# Editing an antibody against a putative bacterial endonuclease

The target is a putative endonuclease from bacteria, possibly a single domain of it: MNATFYILYSNDADKYYIGHTTEPIKERLRKHLSNHDGFTAKYKDWTIIYTEEYATKELAYQRERQVKAWKSRKKIARFFFYF

The starting antibody Fv, numbered sequentially along each chain: VH: QVQLVQSGAEVKKPGSSVKVSCKASGGSSPDSRYSWVRQAPGQGLEWMGWIIAISDTTNYAQKFQGRVIITADESSNTAYMELNSLKSEDTAVYYCAKKLYPYGTDPTLDIDSFELIWGQGTMVTVSS VL: DIVLTQTPLSLPVSLGDQASISCRSSQSHVDSDIVTVMHWYLQKPGQSPKLLIYKDTNRESGVPDRFSGSGSGTDFTLKISRVEAEDLGVYFCSQAYGIKYMTFGAGTKLELK

In silico complex, binder last:
Amino acid sequence: MNATFYILYSNDADKYYIGHTTEPIKERLRKHLSNHDGFTAKYKDWTIIYTEEYATKELAYQRERQVKAWKSRKKIARFFFYF
Amino acid sequence: QVQLVQSGAEVKKPGSSVKVSCKASGGSSPDSRYSWVRQAPGQGLEWMGWIIAISDTTNYAQKFQGRVIITADESSNTAYMELNSLKSEDTAVYYCAKKLYPYGTDPTLDIDSFELIWGQGTMVTVSS
Amino acid sequence: DIVLTQTPLSLPVSLGDQASISCRSSQSHVDSDIVTVMHWYLQKPGQSPKLLIYKDTNRESGVPDRFSGSGSGTDFTLKISRVEAEDLGVYFCSQAYGIKYMTFGAGTKLELK
Repeated sequence: MNATFYILYSNDADKYYIGHTTEPIKERLRKHLSNHDGFTAKYKDWTIIYTEEYATKELAYQRERQVKAWKSRKKIARFFFYF
Repeated sequence: QVQLVQSGAEVKKPGSSVKVSCKASGGSSPDSRYSWVRQAPGQGLEWMGWIIAISDTTNYAQKFQGRVIITADESSNTAYMELNSLKSEDTAVYYCAKKLYPYGTDPTLDIDSFELIWGQGTMVTVSS
Repeated sequence: DIVLTQTPLSLPVSLGDQASISCRSSQSHVDSDIVTVMHWYLQKPGQSPKLLIYKDTNRESGVPDRFSGSGSGTDFTLKISRVEAEDLGVYFCSQAYGIKYMTFGAGTKLELK
């Protein structure tokens, strides 16, 4: 089973969202953009700006925990958003 | 083990379009992004844009916005760069590139590791 | 937009010399969270660029320790402690800013006197 670690960005919010999924990433994005009670429902301009594919959900979740623990926009940019 | 293999050289007339392919083979990288860079003869490198293949998310350099279309086919591990309305100034070698992590895909190991692989380049000549 | 200025554009050396290449980044008034992540590439004739130094100071696998990167803010330097024949070619610096911009310097040709 494949899993995707991903980062969303919203220009309107000027915020990142960090997550993982075992669903197709486009379907996961569609759910984020839908009307729901979660954090991402407040803005409709979320775009996927980074992904990593993993063999298991556990590996993708480990990456999510690692990146969330940084609590740093600059570190995200330094490690994931170049070239 | 991962390699990027690009399509062959092309000779084009001004006003036409070119589409260069870039196939990743010999394994996979957790990062699904393909980046495109070109180099005119005797000149420096110029970033064109990237695509995240699994989501079709693109980001283009402003210079090429409106003329470049980057696409991908995740099932075949292939990215494409199409450049429209070609001019003689577009004569260049076109490269694709990908970031790799070391094999193992364990996200807790050596997160500062960085390896970049390049395709062999595709010469596109635009001449009358 | 961000401009990288490399100096010198041509650097004639003798084998065994120390070489130093500068890359200066213009600052954009647009984005205050720009991270100064500088990469250095060597390109030999007829070849794809090869990454030497990534994220300011880290050597790519297989790059000899005679290559070193340094710098911060807007000023970055690549040094070669003892130039060898295999080091000849054109060196490019490259900077990425967040998710939106990547740019390259014009290059520095390292060549024999």

All structures and binding outcomes here are computed predictions, not measurements.

## Design 1: H:Tyr101Arg/L:His29Asn

The short version for H:Tyr101Arg/L:His29Asn: better predicted binding. (H: and L: mark the antibody's heavy and light chains; unprefixed residues are the target's.)

In CDR-H3, H:Tyr101 packs against Glu52 and hydrogen-bonds to it. Arginine keeps the packing but bonds to the backbone of Glu53 instead, and its positive charge plausibly suits these acidic neighbors. L:29 has no steady target contact before or after, so arginine is the likelier cause, though it isn't tested alone. Both edits enter the working design.

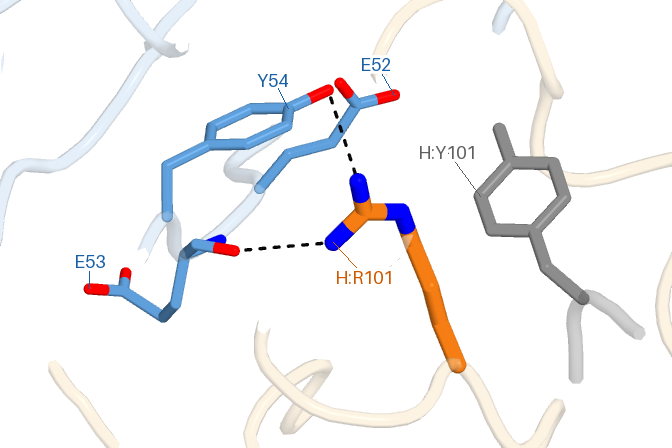
H:Tyr101Arg beside Glu52, Glu53 and Tyr54, with the old side chain gray, the new one orange and target residues blue. Only one of the repeated predictions is pictured each time, with dashes for its possible hydrogen bonds; the text goes by what most predictions agree on, which may be fewer bonds.

## Design 2: H:Tyr103Arg

With H:Tyr103Arg, the predicted complex seems more loosely bound. This CDR-H3 tyrosine rests against Glu53, while arginine finds no lasting contact. A nearby acid doesn't guarantee a salt bridge, and the flat ring may simply fit better. Tyrosine stays.

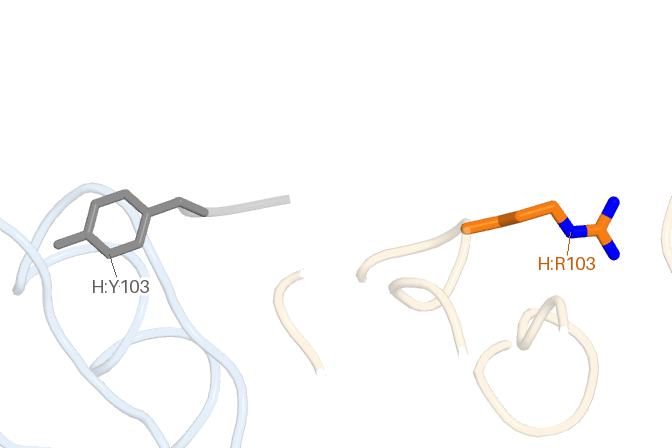
H:Tyr103Arg, with no target residue close enough to draw.

## Design 3: L:Ser32Phe/L:Glu60Gln

Predicted binding with L:Ser32Phe/L:Glu60Gln goes down. In CDR-L1, L:Ser32 only grazes Lys74, and the bulkier phenylalanine finds nothing to hold. L:60 stays off the target either way. The hydrogen bond from H:Ser35 to the Phe83 backbone also disappears, but the local contacts don't explain why. Neither edit is kept.

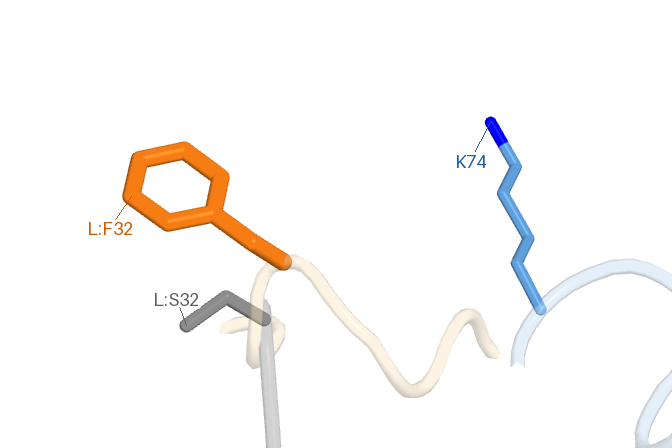
L:Ser32Phe near Lys74.

## Design 4: H:Asp31Pro/H:Asp56Asn

The short version for H:Asp31Pro/H:Asp56Asn: binding is expected to be worse. In CDR-H1, proline trades a light touch on Thr51 for packing against Glu53. In CDR-H2, H:Asp56 forms a salt bridge with Lys26, which neutral asparagine hardly reaches. Losing that charge pair may outweigh the new packing, although the two effects can't be separated. Both aspartates remain.

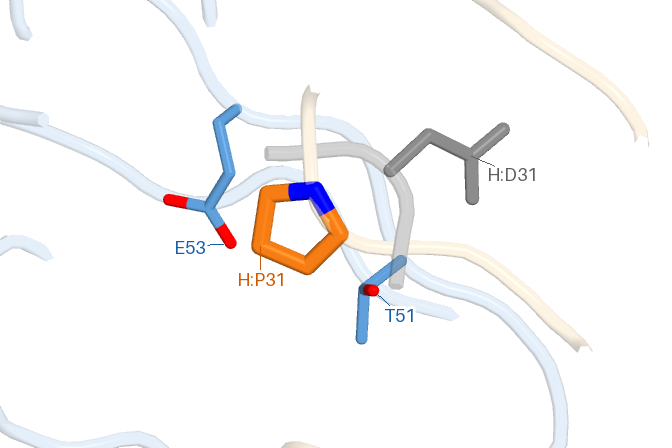
H:Asp31Pro with Thr51 and Glu53.

## Design 5: H:Arg33Pro/H:Ser55Leu

With H:Arg33Pro/H:Ser55Leu, the modelled complex seems far more loosely bound. Beforehand, H:Arg33 hydrogen-bonds to the Ile49 backbone, and H:Ser55 brushes Ile25, Lys26 and Ile48. Afterward, the antibody can't be placed reliably, so there are no new contacts to interpret. Proline cannot donate arginine's hydrogen bond and leucine may crowd its site, but either explanation is a guess. The pair is dropped.

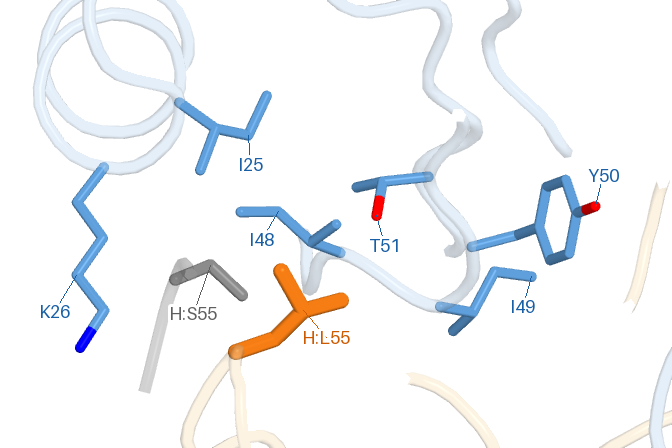
H:Ser55Leu with Ile25, Lys26 and Ile48 through Thr51.

## Design 6: H:Ser55Gly/L:Glu60Phe

What happens to predicted binding with H:Ser55Gly/L:Glu60Phe is that it falls. Glycine still skims Lys26 and Ile48 but leaves Ile25, and neighboring H:Asp56 stops packing against Lys26. Glycine's flexibility may loosen CDR-H2. L:60 again makes no steady contact, though an indirect effect is possible. A new salt bridge between H:Arg101 and Glu52 doesn't rescue the design, and both edits are discarded.

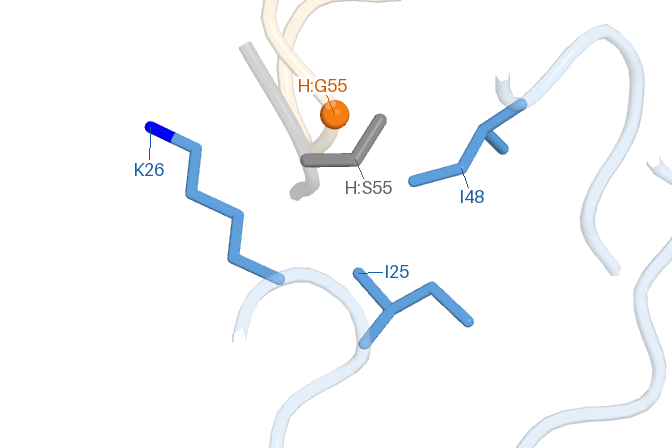
H:Ser55Gly with Ile25, Lys26 and Ile48.

## Design 7: H:Ile111Pro/L:Asp56Glu

The short version for H:Ile111Pro/L:Asp56Glu: binding is predicted to be stronger. H:Ile111 only brushes Tyr50 and Phe79, whereas proline packs against both and adds Phe80. Proline rings sit well on aromatic faces, and this one may also steady CDR-H3, where the H:Leu109 backbone gains a hydrogen bond to Arg63.

In CDR-L2, the longer glutamate preserves the salt bridge from L:56 to Arg78. The contacts point toward proline, but the edits are only tested together. Both join the working design.

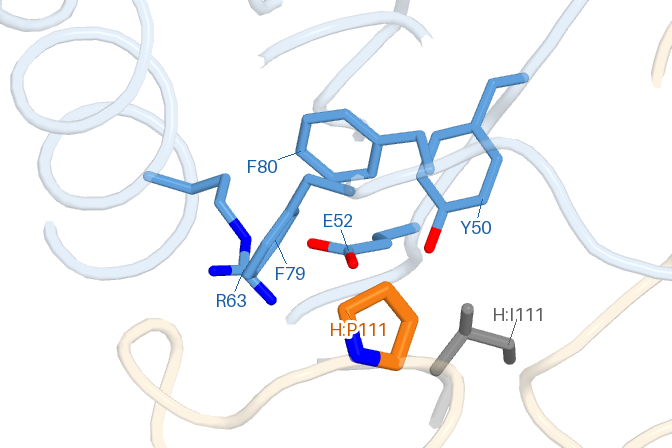
H:Ile111Pro with Tyr50, Glu52, Arg63, Phe79 and Phe80.

## Design 8: H:Gly104Leu

With H:Gly104Leu, the predicted complex seems much more loosely bound. Glycine has no steady target contact. Leucine packs against Tyr50, Val67, Trp70 and Phe79, and its backbone bonds to Tyr50 and Arg63.

However, the antibody shifts on the target, losing the bonds from H:Arg33 to Ile49 and from H:Ser35 to Phe83. The new contacts apparently cost a better overall fit, perhaps because CDR-H3 needs glycine's small size or backbone freedom here. Glycine stays.

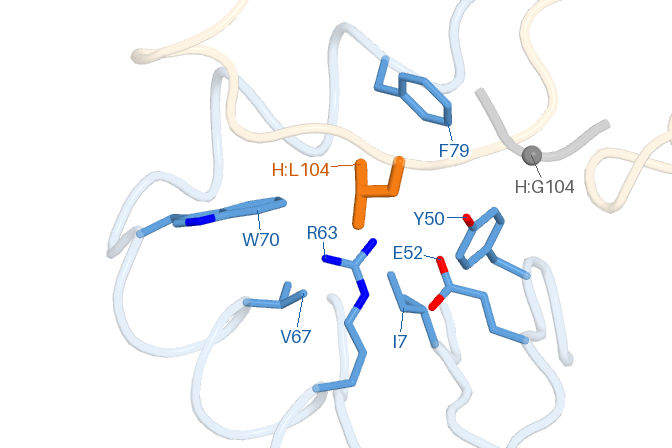
H:Gly104Leu with nearby residues including Tyr50, Arg63, Val67, Trp70 and Phe79.

## Design 9: H:Asp110Arg/H:Asp112Ile

Expected binding with H:Asp110Arg/H:Asp112Ile drops sharply. The two CDR-H3 aspartates lie against Phe79 and Tyr82, respectively. Arginine at H:110 gains a salt bridge to Glu52 but presses against the like-charged Arg63, while isoleucine at H:112 loses touch with the target.

The antibody shifts, and the bonds from H:Arg101 to Glu53 and H:Pro107 to Arg63 break. Charge repulsion and a disturbed loop could both contribute. Neither edit is kept.

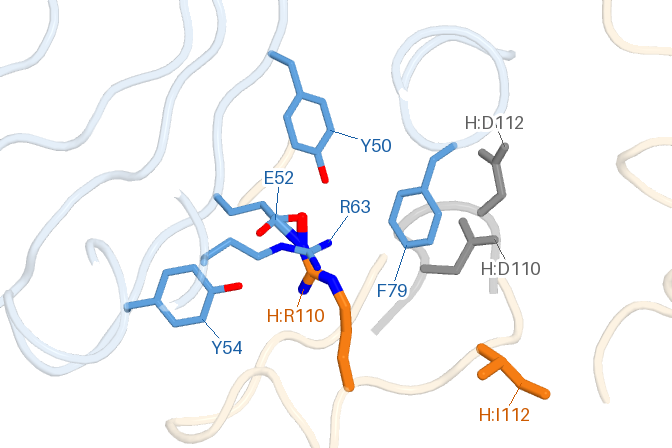
H:Asp110Arg/H:Asp112Ile with Tyr50, Glu52, Tyr54, Arg63 and Phe79.

## Design 10: H:Arg101Asn/H:Leu109Met

The short version for H:Arg101Asn/H:Leu109Met: binding is predicted to be weaker. Asparagine gives up arginine's packing on Glu52 and Tyr54 and its bond to the Glu53 backbone. It is probably too short, since both tyrosine and arginine reach the target from here. With methionine, H:109 loses its backbone bond to Arg63, so either edit could be responsible. The working design is unchanged.

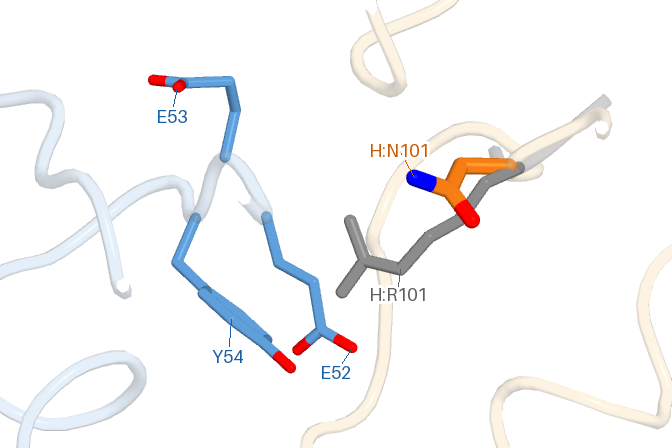
H:Arg101Asn with Glu52, Glu53 and Tyr54.

## Design 11: H:Ser35Tyr/H:Asp110Tyr

With H:Ser35Tyr/H:Asp110Tyr, the computed complex seems far less tightly bound. H:Ser35 packs against Phe83 and bonds to its backbone. Tyrosine touches both Tyr82 and Phe83 but loses that bond, and H:Ala97 loses Phe83, suggesting that the large ring crowds the pocket. The other tyrosine, at H:110, gives up aspartate's contact with Phe79 and gains nothing. Both edits are set aside.

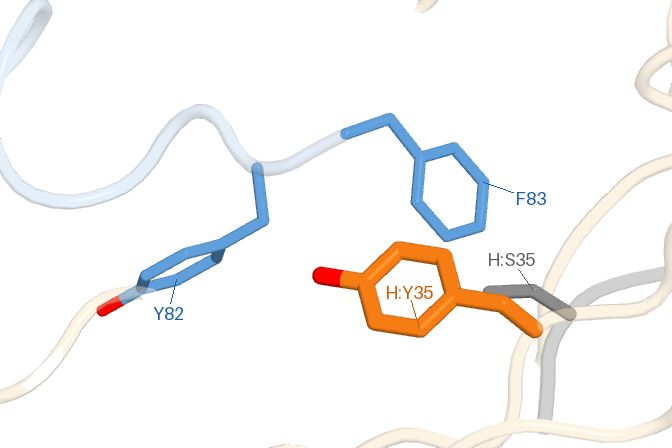
H:Ser35Tyr with Tyr82 and Phe83.

## Design 12: H:Arg33Pro

What happens to predicted binding with H:Arg33Pro alone is that it goes down. The bond to the Ile49 backbone vanishes with no replacement from proline, and CDR-H2 loses some packing on Ile48 and Lys26. This supports a role for arginine's long, hydrogen-bonding side chain, so it stays.

The decline is milder than in design 5. That hints that H:Ser55Leu added to the earlier loss, although the working design has changed since.

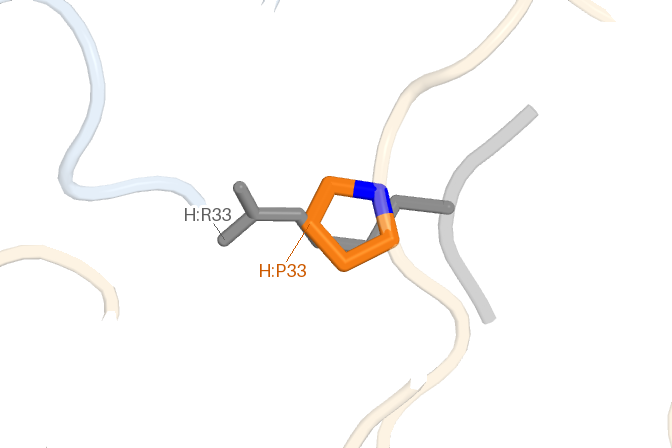
H:Arg33Pro, with no target residue near enough to draw.

## Design 13: H:Arg33Tyr/H:Ile52Gly

The short version for H:Arg33Tyr/H:Ile52Gly: much worse predicted binding. Tyrosine, like proline, fails to replace the bond to Ile49. Meanwhile, glycine removes the hydrophobic side chain with which H:Ile52 covers Ile48, Ile49 and Tyr50. Both edits release the same target strand, which may explain the size of the loss. Neither carries forward.

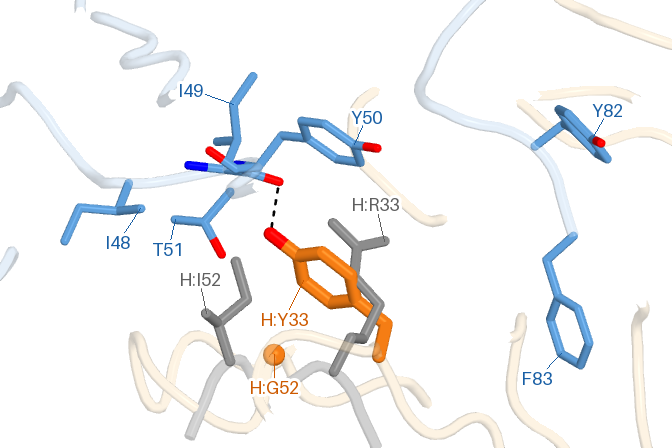
H:Arg33Tyr/H:Ile52Gly with Ile48 through Thr51, Tyr82 and Phe83.

## Design 14: H:Asp112Gln

With H:Asp112Gln, the modelled complex seems more loosely bound. Glutamine loses aspartate's contact with Tyr82, as isoleucine did. Elsewhere in CDR-H3, H:Pro107 gains a backbone bond to Gln66, but it and H:Leu109 both lose their bonds to Arg63, and H:Arg101 releases Glu53. These wider changes suggest that the short, charged aspartate helps shape the loop. It stays.

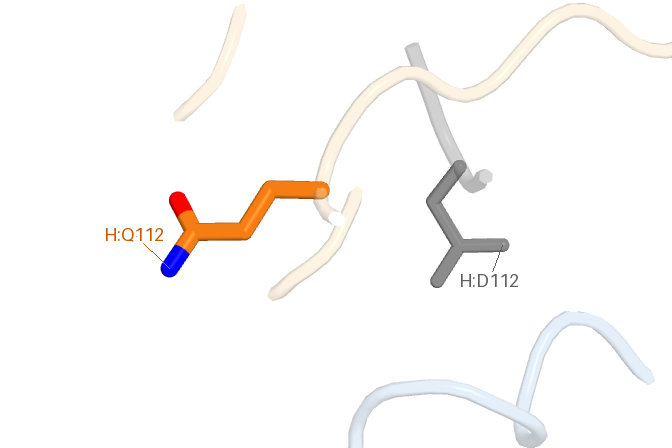
H:Asp112Gln, with no target residue within drawing range.

## Design 15: L:Ile99Phe

Predicted binding with L:Ile99Phe goes up. In CDR-L3, isoleucine already packs against Tyr9, Ile49 and Phe81. Phenylalanine keeps the same partners, and its broader ring probably covers this hydrophobic, aromatic patch more fully. Neighboring L:Lys100 also settles against Tyr9. The edit joins the working design.

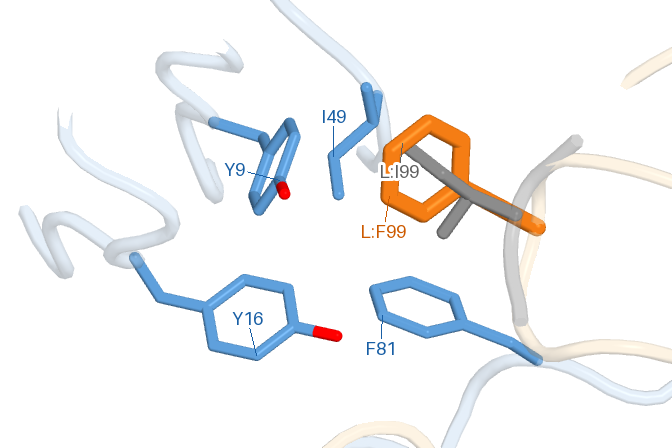
L:Ile99Phe with Tyr9, Tyr16, Ile49 and Phe81.

## What this target wants from a binder

Design 15 is the best overall, with a confidently modelled interface and far better predicted binding than the start. It carries H:Tyr101Arg/H:Ile111Pro/L:His29Asn/L:Asp56Glu/L:Ile99Phe.

Its sequence: VH: QVQLVQSGAEVKKPGSSVKVSCKASGGSSPDSRYSWVRQAPGQGLEWMGWIIAISDTTNYAQKFQGRVIITADESSNTAYMELNSLKSEDTAVYYCAKKLRPYGTDPTLDPDSFELIWGQGTMVTVSS VL: DIVLTQTPLSLPVSLGDQASISCRSSQSNVDSDIVTVMHWYLQKPGQSPKLLIYKETNRESGVPDRFSGSGSGTDFTLKISRVEAEDLGVYFCSQAYGFKYMTFGAGTKLELK

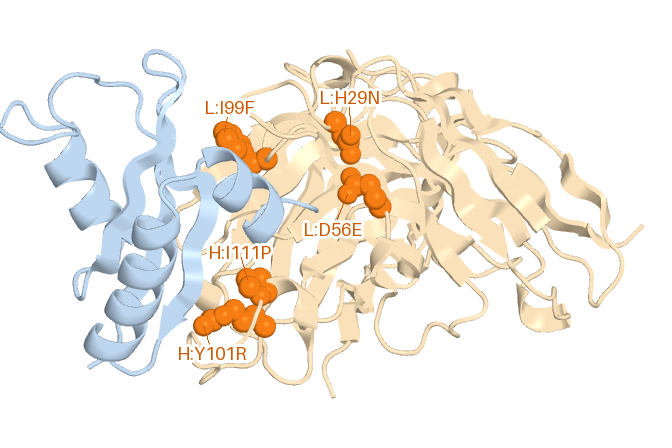
The final complex, with the target pale blue, the antibody pale orange and the changed side chains as orange spheres.

The predictions favor a snug pocket for the target's aromatic tail. Phe83 sits among H:Ser35, H:Val37, H:Ala97, H:Leu116, H:Trp118, L:Tyr41 and L:Met102, while H:Lys99 and L:His39 hydrogen-bond to Tyr82. Nearby, they favor an aromatic ring at L:99 against Tyr9, Ile49 and Phe81, and proline at H:111 against Phe79 and Phe80.

Along the Ile48–Tyr54 strand, the preferred designs combine hydrophobic packing from H:Ile52 and H:Ile54 with arginines at H:33 and H:101 that reach the target's backbone. They keep acids at H:56 and L:56, facing Lys26 and Arg78. In CDR-H3, they retain H:Tyr103, H:Gly104, H:Asp110 and H:Asp112, with the backbone of H:Pro107 and H:Leu109 bonded to Arg63.

The predictions argue against bulk at H:104 and, less certainly because the edits were paired, against bulk at H:35 or H:55, stripping the side chain from H:52, or placing positive charge beside Arg63. Above all, they favor edits that improve an existing fit without disturbing the contacts around it.